Side-chain swaps in an antibody against an XRE family regulator

The target is a bacterial XRE family transcriptional regulator: MVVDQDLVPLGEAVRRLRKTRGLTQEDLSGLTELHRNHIGGIERGERNITIKTILALAQALEIRPADLLADYSL

The starting antibody Fv, with its heavy chain (HC) and light chain (LC) each numbered sequentially, was: VH: QVQLQQSGAELVKPGASVKLSCKASGYDSNLYRLQWVKQRPGQGLEWIGEIKTLILKTNYNQKFKGKATLTVDTSSSTAYMQLSSLTSEDSAVYYCANIIDDLVYWGQGTTLTVSS VL: DVVMTQTPLSLPVSLGDQASISCRSSQSVIDDDGDSELHWYLQKPGQSPKLLIYKASNRASGVPDRFSGSGSGTDFTLKISRVEAEDLGVYFCSQSAGKTTTFGGGTKLEIK

In silico complex, binder last:
Amino acid sequence: MVVDQDLVPLGEAVRRLRKTRGLTQEDLSGLTELHRNHIGGIERGERNITIKTILALAQALEIRPADLLADYSL
Amino acid sequence: QVQLQQSGAELVKPGASVKLSCKASGYDSNLYRLQWVKQRPGQGLEWIGEIKTLILKTNYNQKFKGKATLTVDTSSSTAYMQLSSLTSEDSAVYYCANIIDDLVYWGQGTTLTVSS
Amino acid sequence: DVVMTQTPLSLPVSLGDQASISCRSSQSVIDDDGDSELHWYLQKPGQSPKLLIYKASNRASGVPDRFSGSGSGTDFTLKISRVEAEDLGVYFCSQSAGKTTTFGGGTKLEIK
């Protein structure tokens, strides 16, 4: 997979919010039922994820889905 | 400004158990990753374990498995450590430390004295 | 277990001196995110430890710039460019790269 610059802000938000909560990628994998490799790819901006995946991440992190998109300036 | 307030000093007899508390307060008082550390007089710091509150997962130093039990009440932002089967070797100051982002905030410590 | 070895155990200084404290780990302290999980704390007499440096080289908020951390892999150094009286106490390094945390044995910074 290659980095998509449009996906980098989302990936950085996921990583930041995960780390703030003291979670490893493996911990978040268990909360979302996503494979750890998928979480790594999301965080690196390599995966174009669905809205359902965004909702699952937000639920696991106990945030609003909008918080994952807050750094976009579109 | 995150503040951790630990419970007061304890004097207990050998063989008893004790439950120490660590309460977060102030702005942004979430407990996400809460650690406990032991320090005997004139000695260094010894990590007991941690609790990750979102997944309720504990990690212990092998030395303290069976001695310490870590729990959390997220509704009151309070972490607990129970120490069982107390001996004089358990006499120490016990610190809690909350990790938020990359920053670590320490409580003031609780002195435990185990004496006949 | 990752063993953290600090040297020296005691570091007598005069005020205004430069001080240098070493911390060596028995294995790499790089975590799964690629961060060096090596941290430095100061414990002043009668007080709780206070974070000085996180992830090898980042100063915590309110820490004077006379404190600097450096190193990579297994070898790390804390430097104090000009020691002041408020800097006296015991310095600890720690690692938290895996599932457990370990501390170095401490370095007492004290007046000659």

All structures and binding outcomes here were predicted by computer, and none was measured in an experiment.

The first variant combined HC D102N in CDR-H3 with LC D32S in CDR-L1. The predicted effect was positive, and it became the reference, the best design so far. Neither position held a steady contact with the target before or after. Both swaps removed a negative charge, but the contacts did not explain the gain.

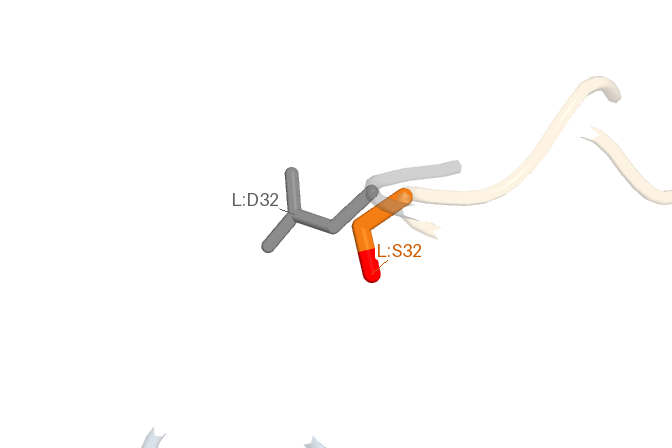
LC D32S, with no target residue near enough to draw; close-ups show old side chains in gray, new ones in orange and target residues in blue. In every panel, a dashed line is a polar contact in that particular model; the text goes by what most predictions agree on, which may be fewer bonds.

HC L54Y and LC E37Q together were predicted to weaken binding greatly, so both were discarded. HC Leu54 in CDR-H2 had rested against target Arg21 and Glu62, while LC Glu37 only grazed target Lys19. The variant could not be placed reliably on the target. A tyrosine ring may have been too bulky for the leucine's site.

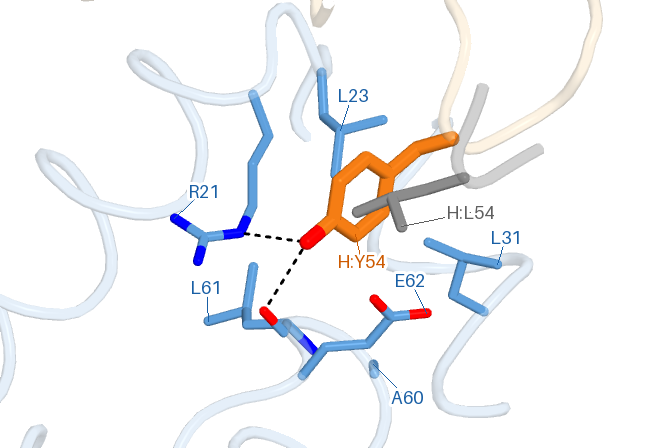
HC L54Y near target Arg21, Leu23 and Glu62.

Pairing HC R33K with HC I55V was predicted to stabilize the complex, and both swaps entered the reference. HC Lys33 kept the arginine's charge but touched target Gly22 more lightly. HC Val55 retained the isoleucine's hydrophobic contacts with target Leu23 and Leu31, though not the contact with Asp27. Meanwhile HC Leu54 reached target Leu23 and HC Leu103 reached target Thr20, so the smaller side chains perhaps let the loops settle closer.

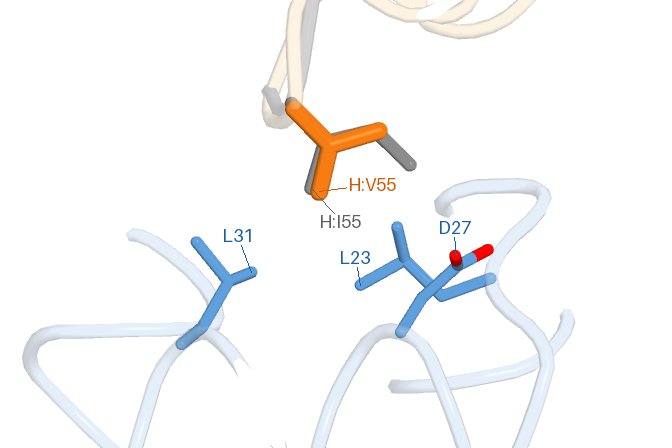
HC I55V beside target Leu23, Asp27 and Leu31.

For HC Y32K with LC D33H, the predicted effect was strongly negative, and the reference stayed. HC Tyr32 in CDR-H1 had lain against target Arg21. LC Asp33 had formed salt bridges with target Arg18 and Lys19 and a backbone hydrogen bond with Arg15. No dependable binding arrangement emerged for the variant. Removing an acid from that basic patch and placing a lysine near an arginine could both have hurt.

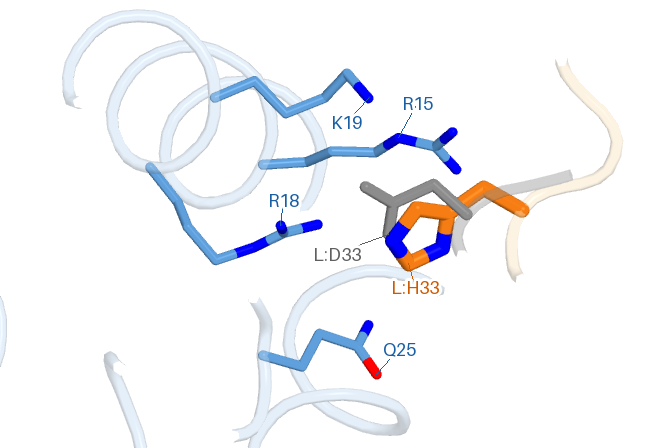
LC D33H, overlaid on the earlier design's pose, with target Arg15, Arg18, Lys19 and Gln25.

LC S36I and LC E37Q, both in CDR-L1, were predicted to strengthen binding and were carried forward. Neither position steadily touched the target, before or after, so any influence was probably indirect. HC Ile100 gained contact with target Arg21, and the salt bridge to target Arg15 passed from LC Asp35 to LC Asp33. The acceptance of LC E37Q here also pointed to HC L54Y as the likelier cause of the earlier loss.

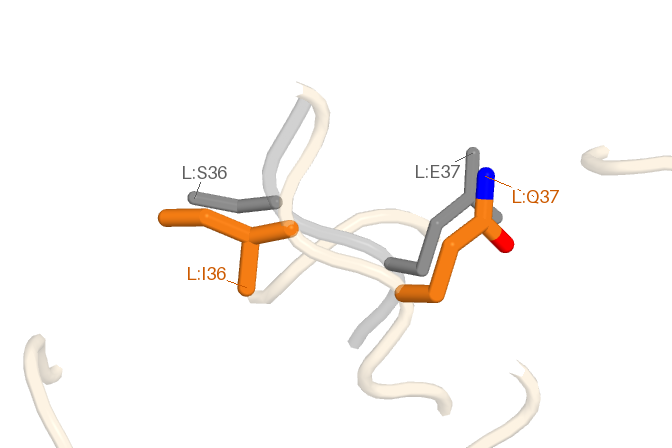
LC S36I and LC E37Q, with no target residue close enough to show.

The variant with HC L54I and LC K55D was predicted to destabilize the complex and was set aside. HC Ile54 met the same target residues as the leucine: Arg21, Leu23 and Glu62. LC Asp55 in CDR-L2 removed a like-charge approach to target Lys19 but formed no salt bridge in return. Elsewhere, HC Ile100 left target Arg21, and LC Asp33 lost its hydrogen bond with target Arg15, which may have outweighed the relief from repulsion.

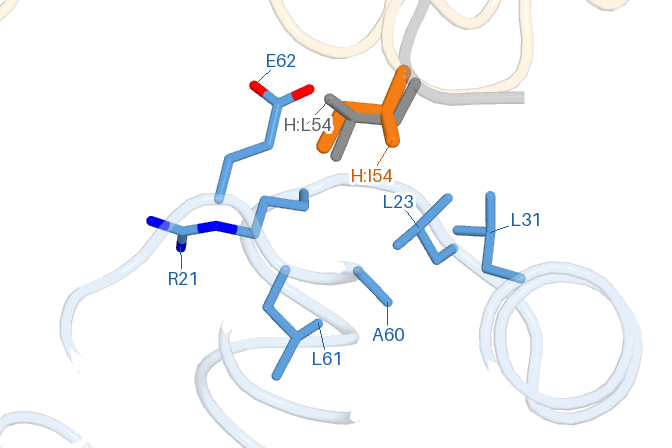
HC L54I among target Arg21, Leu23 and Glu62.

HC Y32D with HC K33N was predicted to weaken binding severely, and neither was kept. HC Asp32 stayed against target Arg21 and added a salt bridge to it, while HC Asn33 skimmed target Gly22 as the lysine had. However, HC Ile100 lost both Arg21 and Gly22 of the target. An exposed charge pair, which competes with water, may have been a poor trade for aromatic and aliphatic packing.

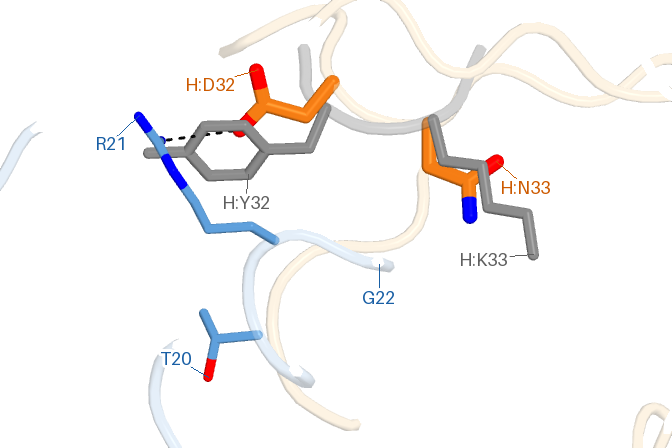
HC Y32D and HC K33N near target Thr20, Arg21 and Gly22.

A large negative effect was predicted for HC K33D with LC S32I, leaving the reference in place. HC Asp33 sat more firmly against target Gly22, but LC Ile32 gave up the serine's faint contacts with target Thr24 and Arg36. HC Ile100 again lost target Arg21 and Gly22, and LC Asp33 lost its hydrogen bond with target Arg15. The long, basic side chain at HC 33 may have helped position CDR-H3.

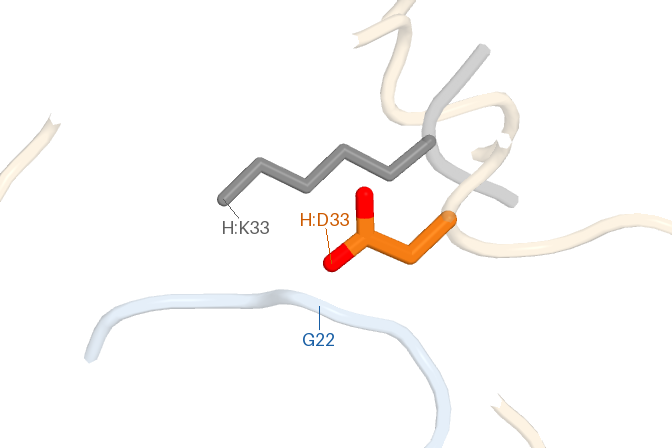
HC K33D next to target Gly22.

LC D33E and LC D35E were together predicted to weaken binding and were dropped. Each preserved the charge while adding a methylene. LC Glu33 still paired with target Arg18 and reached Lys19 and Gln25, but lost the aspartate's hold on Arg15. LC Glu35 merely brushed target Lys19, where the aspartate had made a salt bridge. Length evidently mattered here as well as charge.

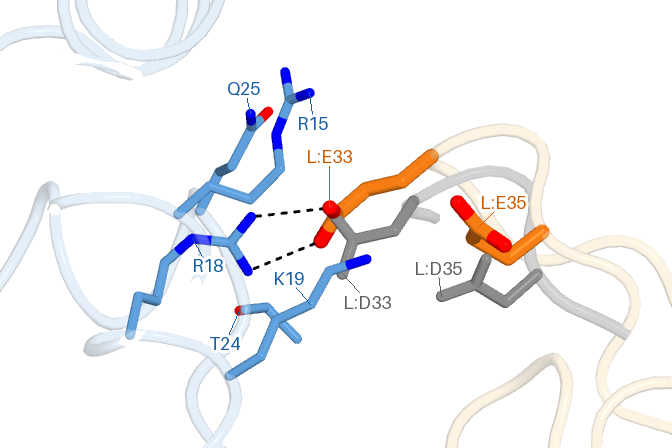
LC D33E and LC D35E facing target Arg15, Arg18, Lys19 and Gln25.

With HC Y32Q and HC L103Y, the complex was predicted to be greatly destabilized, so the reference stood. HC Gln32 still touched target Arg21, although without a broad ring to lay against it. HC Tyr103 in CDR-H3 failed to keep the leucine's contact with target Thr20. Either swap could have loosened the fit around these adjacent target residues.

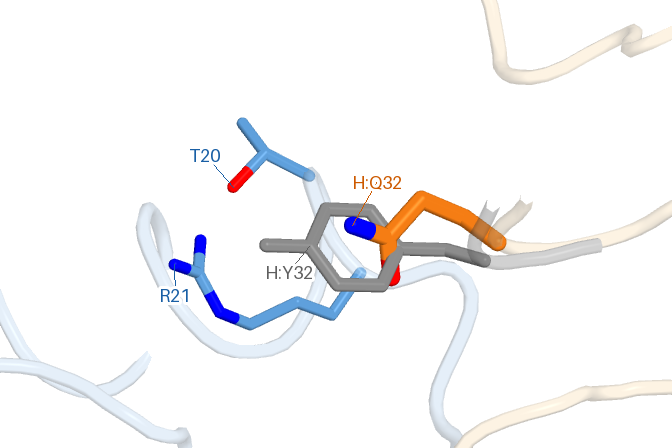
HC Y32Q with target Thr20 and Arg21.

The predicted effect of HC Y32R with LC S32D was negative, and the pair was not retained. HC Arg32 gained a salt bridge to target Glu62 but brought its positive charge close to target Arg21, which plausibly offset the benefit. LC Asp32, a return to the starting residue, lost the serine's light touch on target Thr24 and Arg36. A new salt bridge from LC Asp31 to target Lys19 did not rescue the variant.

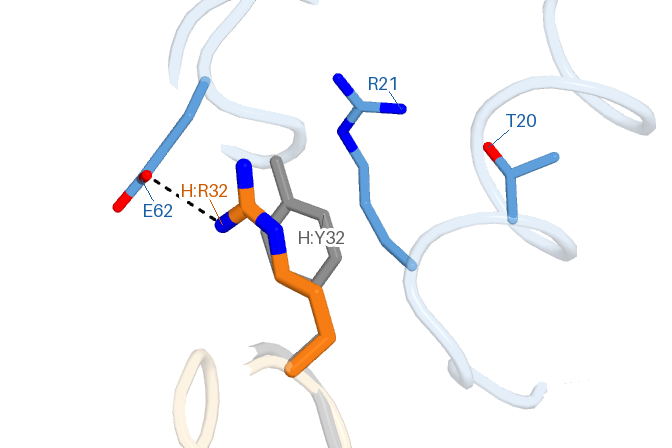
HC Y32R near target Thr20, Arg21 and Glu62.

HC L54W and HC V55I were predicted to destabilize the complex substantially, and both were rejected. HC Trp54 kept the leucine's partners, extended to target Leu61 and hydrogen-bonded to the backbone of target Ala60. HC Ile55 added target Leu23 to the valine's contacts with Asp27 and Leu31. Yet HC Ile100 lost target Thr20, Arg21 and Gly22 altogether. The enlarged CDR-H2 may have propped CDR-H3 away from the surface.

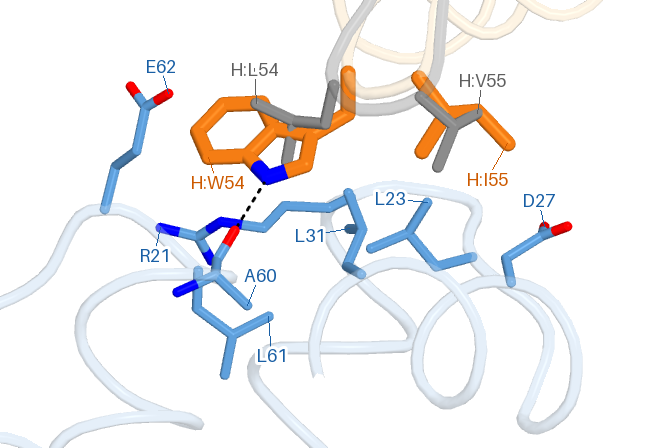
HC L54W and HC V55I with target Arg21, Leu23, Leu31, Ala60, Leu61 and Glu62.

Combining HC I100V with LC D35T gave a strongly negative predicted effect and no new reference. The shorter HC Val100 touched target Lys19 and Thr20 but no longer reached Arg21 or Gly22. LC Thr35 replaced the salt bridge to target Lys19 with a hydrogen bond, and LC Asp33 lost target Arg15. Both chains thus gave up contacts, and the cost could not be assigned to either swap alone.

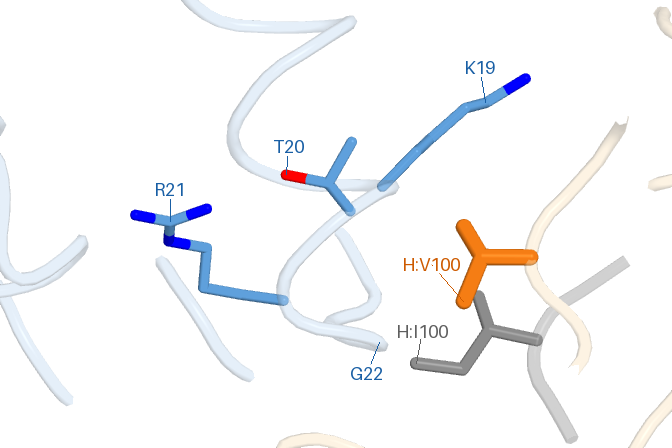
HC I100V beside target Lys19, Thr20, Arg21 and Gly22.

HC Y32H with HC I100T was predicted to weaken binding and was not adopted. HC His32 kept a smaller ring against target Arg21. HC Thr100 touched target Thr20 and hydrogen-bonded to its backbone but, like the valine, fell short of Arg21 and Gly22. The polar bond apparently could not make up for the reduced coverage of this stretch.

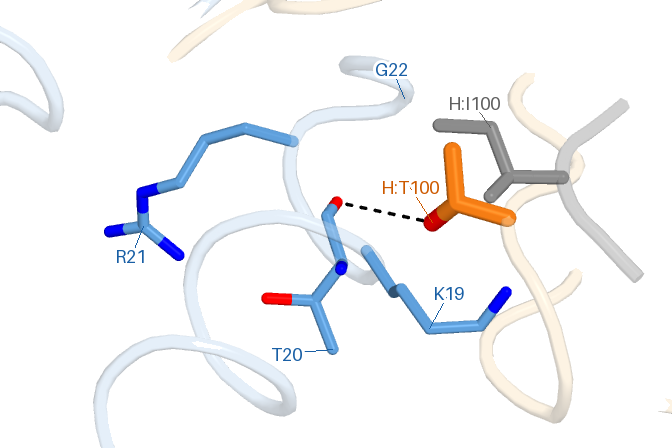
HC I100T beside target Lys19, Thr20, Arg21 and Gly22.

HC D28S with HC V55I left predicted binding about the same, and the reference was kept. HC position 28 had no steady target contact with either side chain. HC Ile55 picked up target Leu23 while HC Leu54 lost it, so one neighbor simply took over from the other. This tolerance of isoleucine suggested that the tryptophan had driven the loss seen with HC L54W and HC V55I.

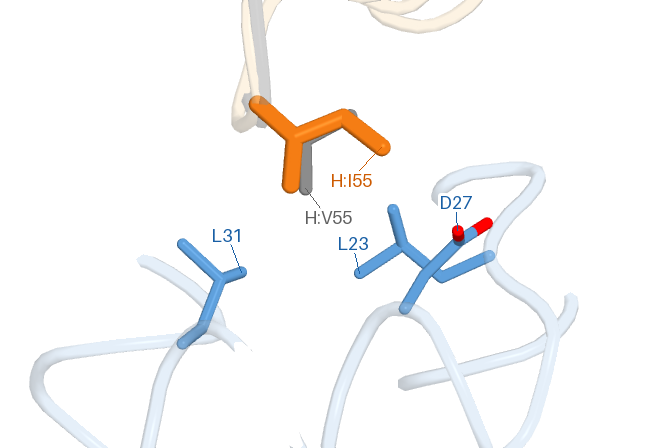
HC V55I with target Leu23, Asp27 and Leu31.

The best design overall carried HC R33K, I55V and D102N with LC D32S, S36I and E37Q. It was predicted to bind far more strongly than the start, with a confidently modelled interface.

Its sequence was: VH: QVQLQQSGAELVKPGASVKLSCKASGYDSNLYKLQWVKQRPGQGLEWIGEIKTLVLKTNYNQKFKGKATLTVDTSSSTAYMQLSSLTSEDSAVYYCANIIDNLVYWGQGTTLTVSS VL: DVVMTQTPLSLPVSLGDQASISCRSSQSVIDSDGDIQLHWYLQKPGQSPKLLIYKASNRASGVPDRFSGSGSGTDFTLKISRVEAEDLGVYFCSQSAGKTTTFGGGTKLEIK

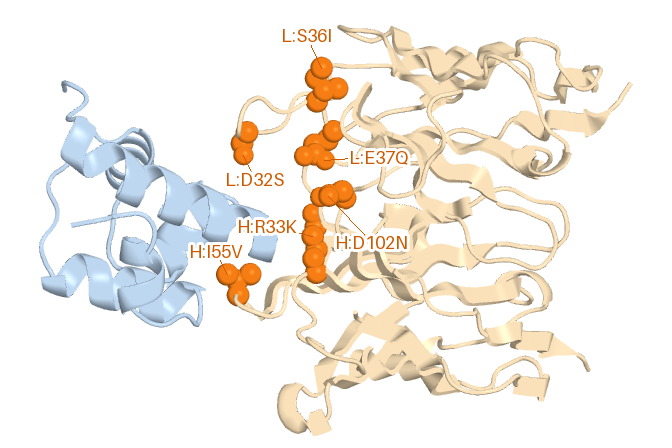
The final complex, with the target in pale blue, the binder in pale orange and the side chains that differ from the start as orange spheres.

The predictions favored close packing around target Thr20, Arg21 and Gly22, supplied by isoleucine at HC 100, tyrosine at HC 32 and leucine at HC 103. Beside this, they favored moderate aliphatic side chains over target Leu23 and Leu31: leucine at HC 54 and valine or isoleucine at HC 55. Charge pairs completed the interface, with HC Lys52 and Lys57 meeting target Asp27, and short aspartates at LC 33 and 35 meeting target Arg15, Arg18 and Lys19. A basic residue at HC 33 and neutral ones at HC 102, LC 32 and LC 37 were also preferred, despite little direct contact.

Because swaps came in pairs, these preferences remain inferences. The predictions argued against large rings at HC 54, replacing HC Tyr32, shortening HC Ile100, and lengthening or neutralizing the aspartates at LC 33 and 35. Above all, they disfavored new salt bridges or hydrogen bonds that came at the expense of HC Ile100's fit against the target.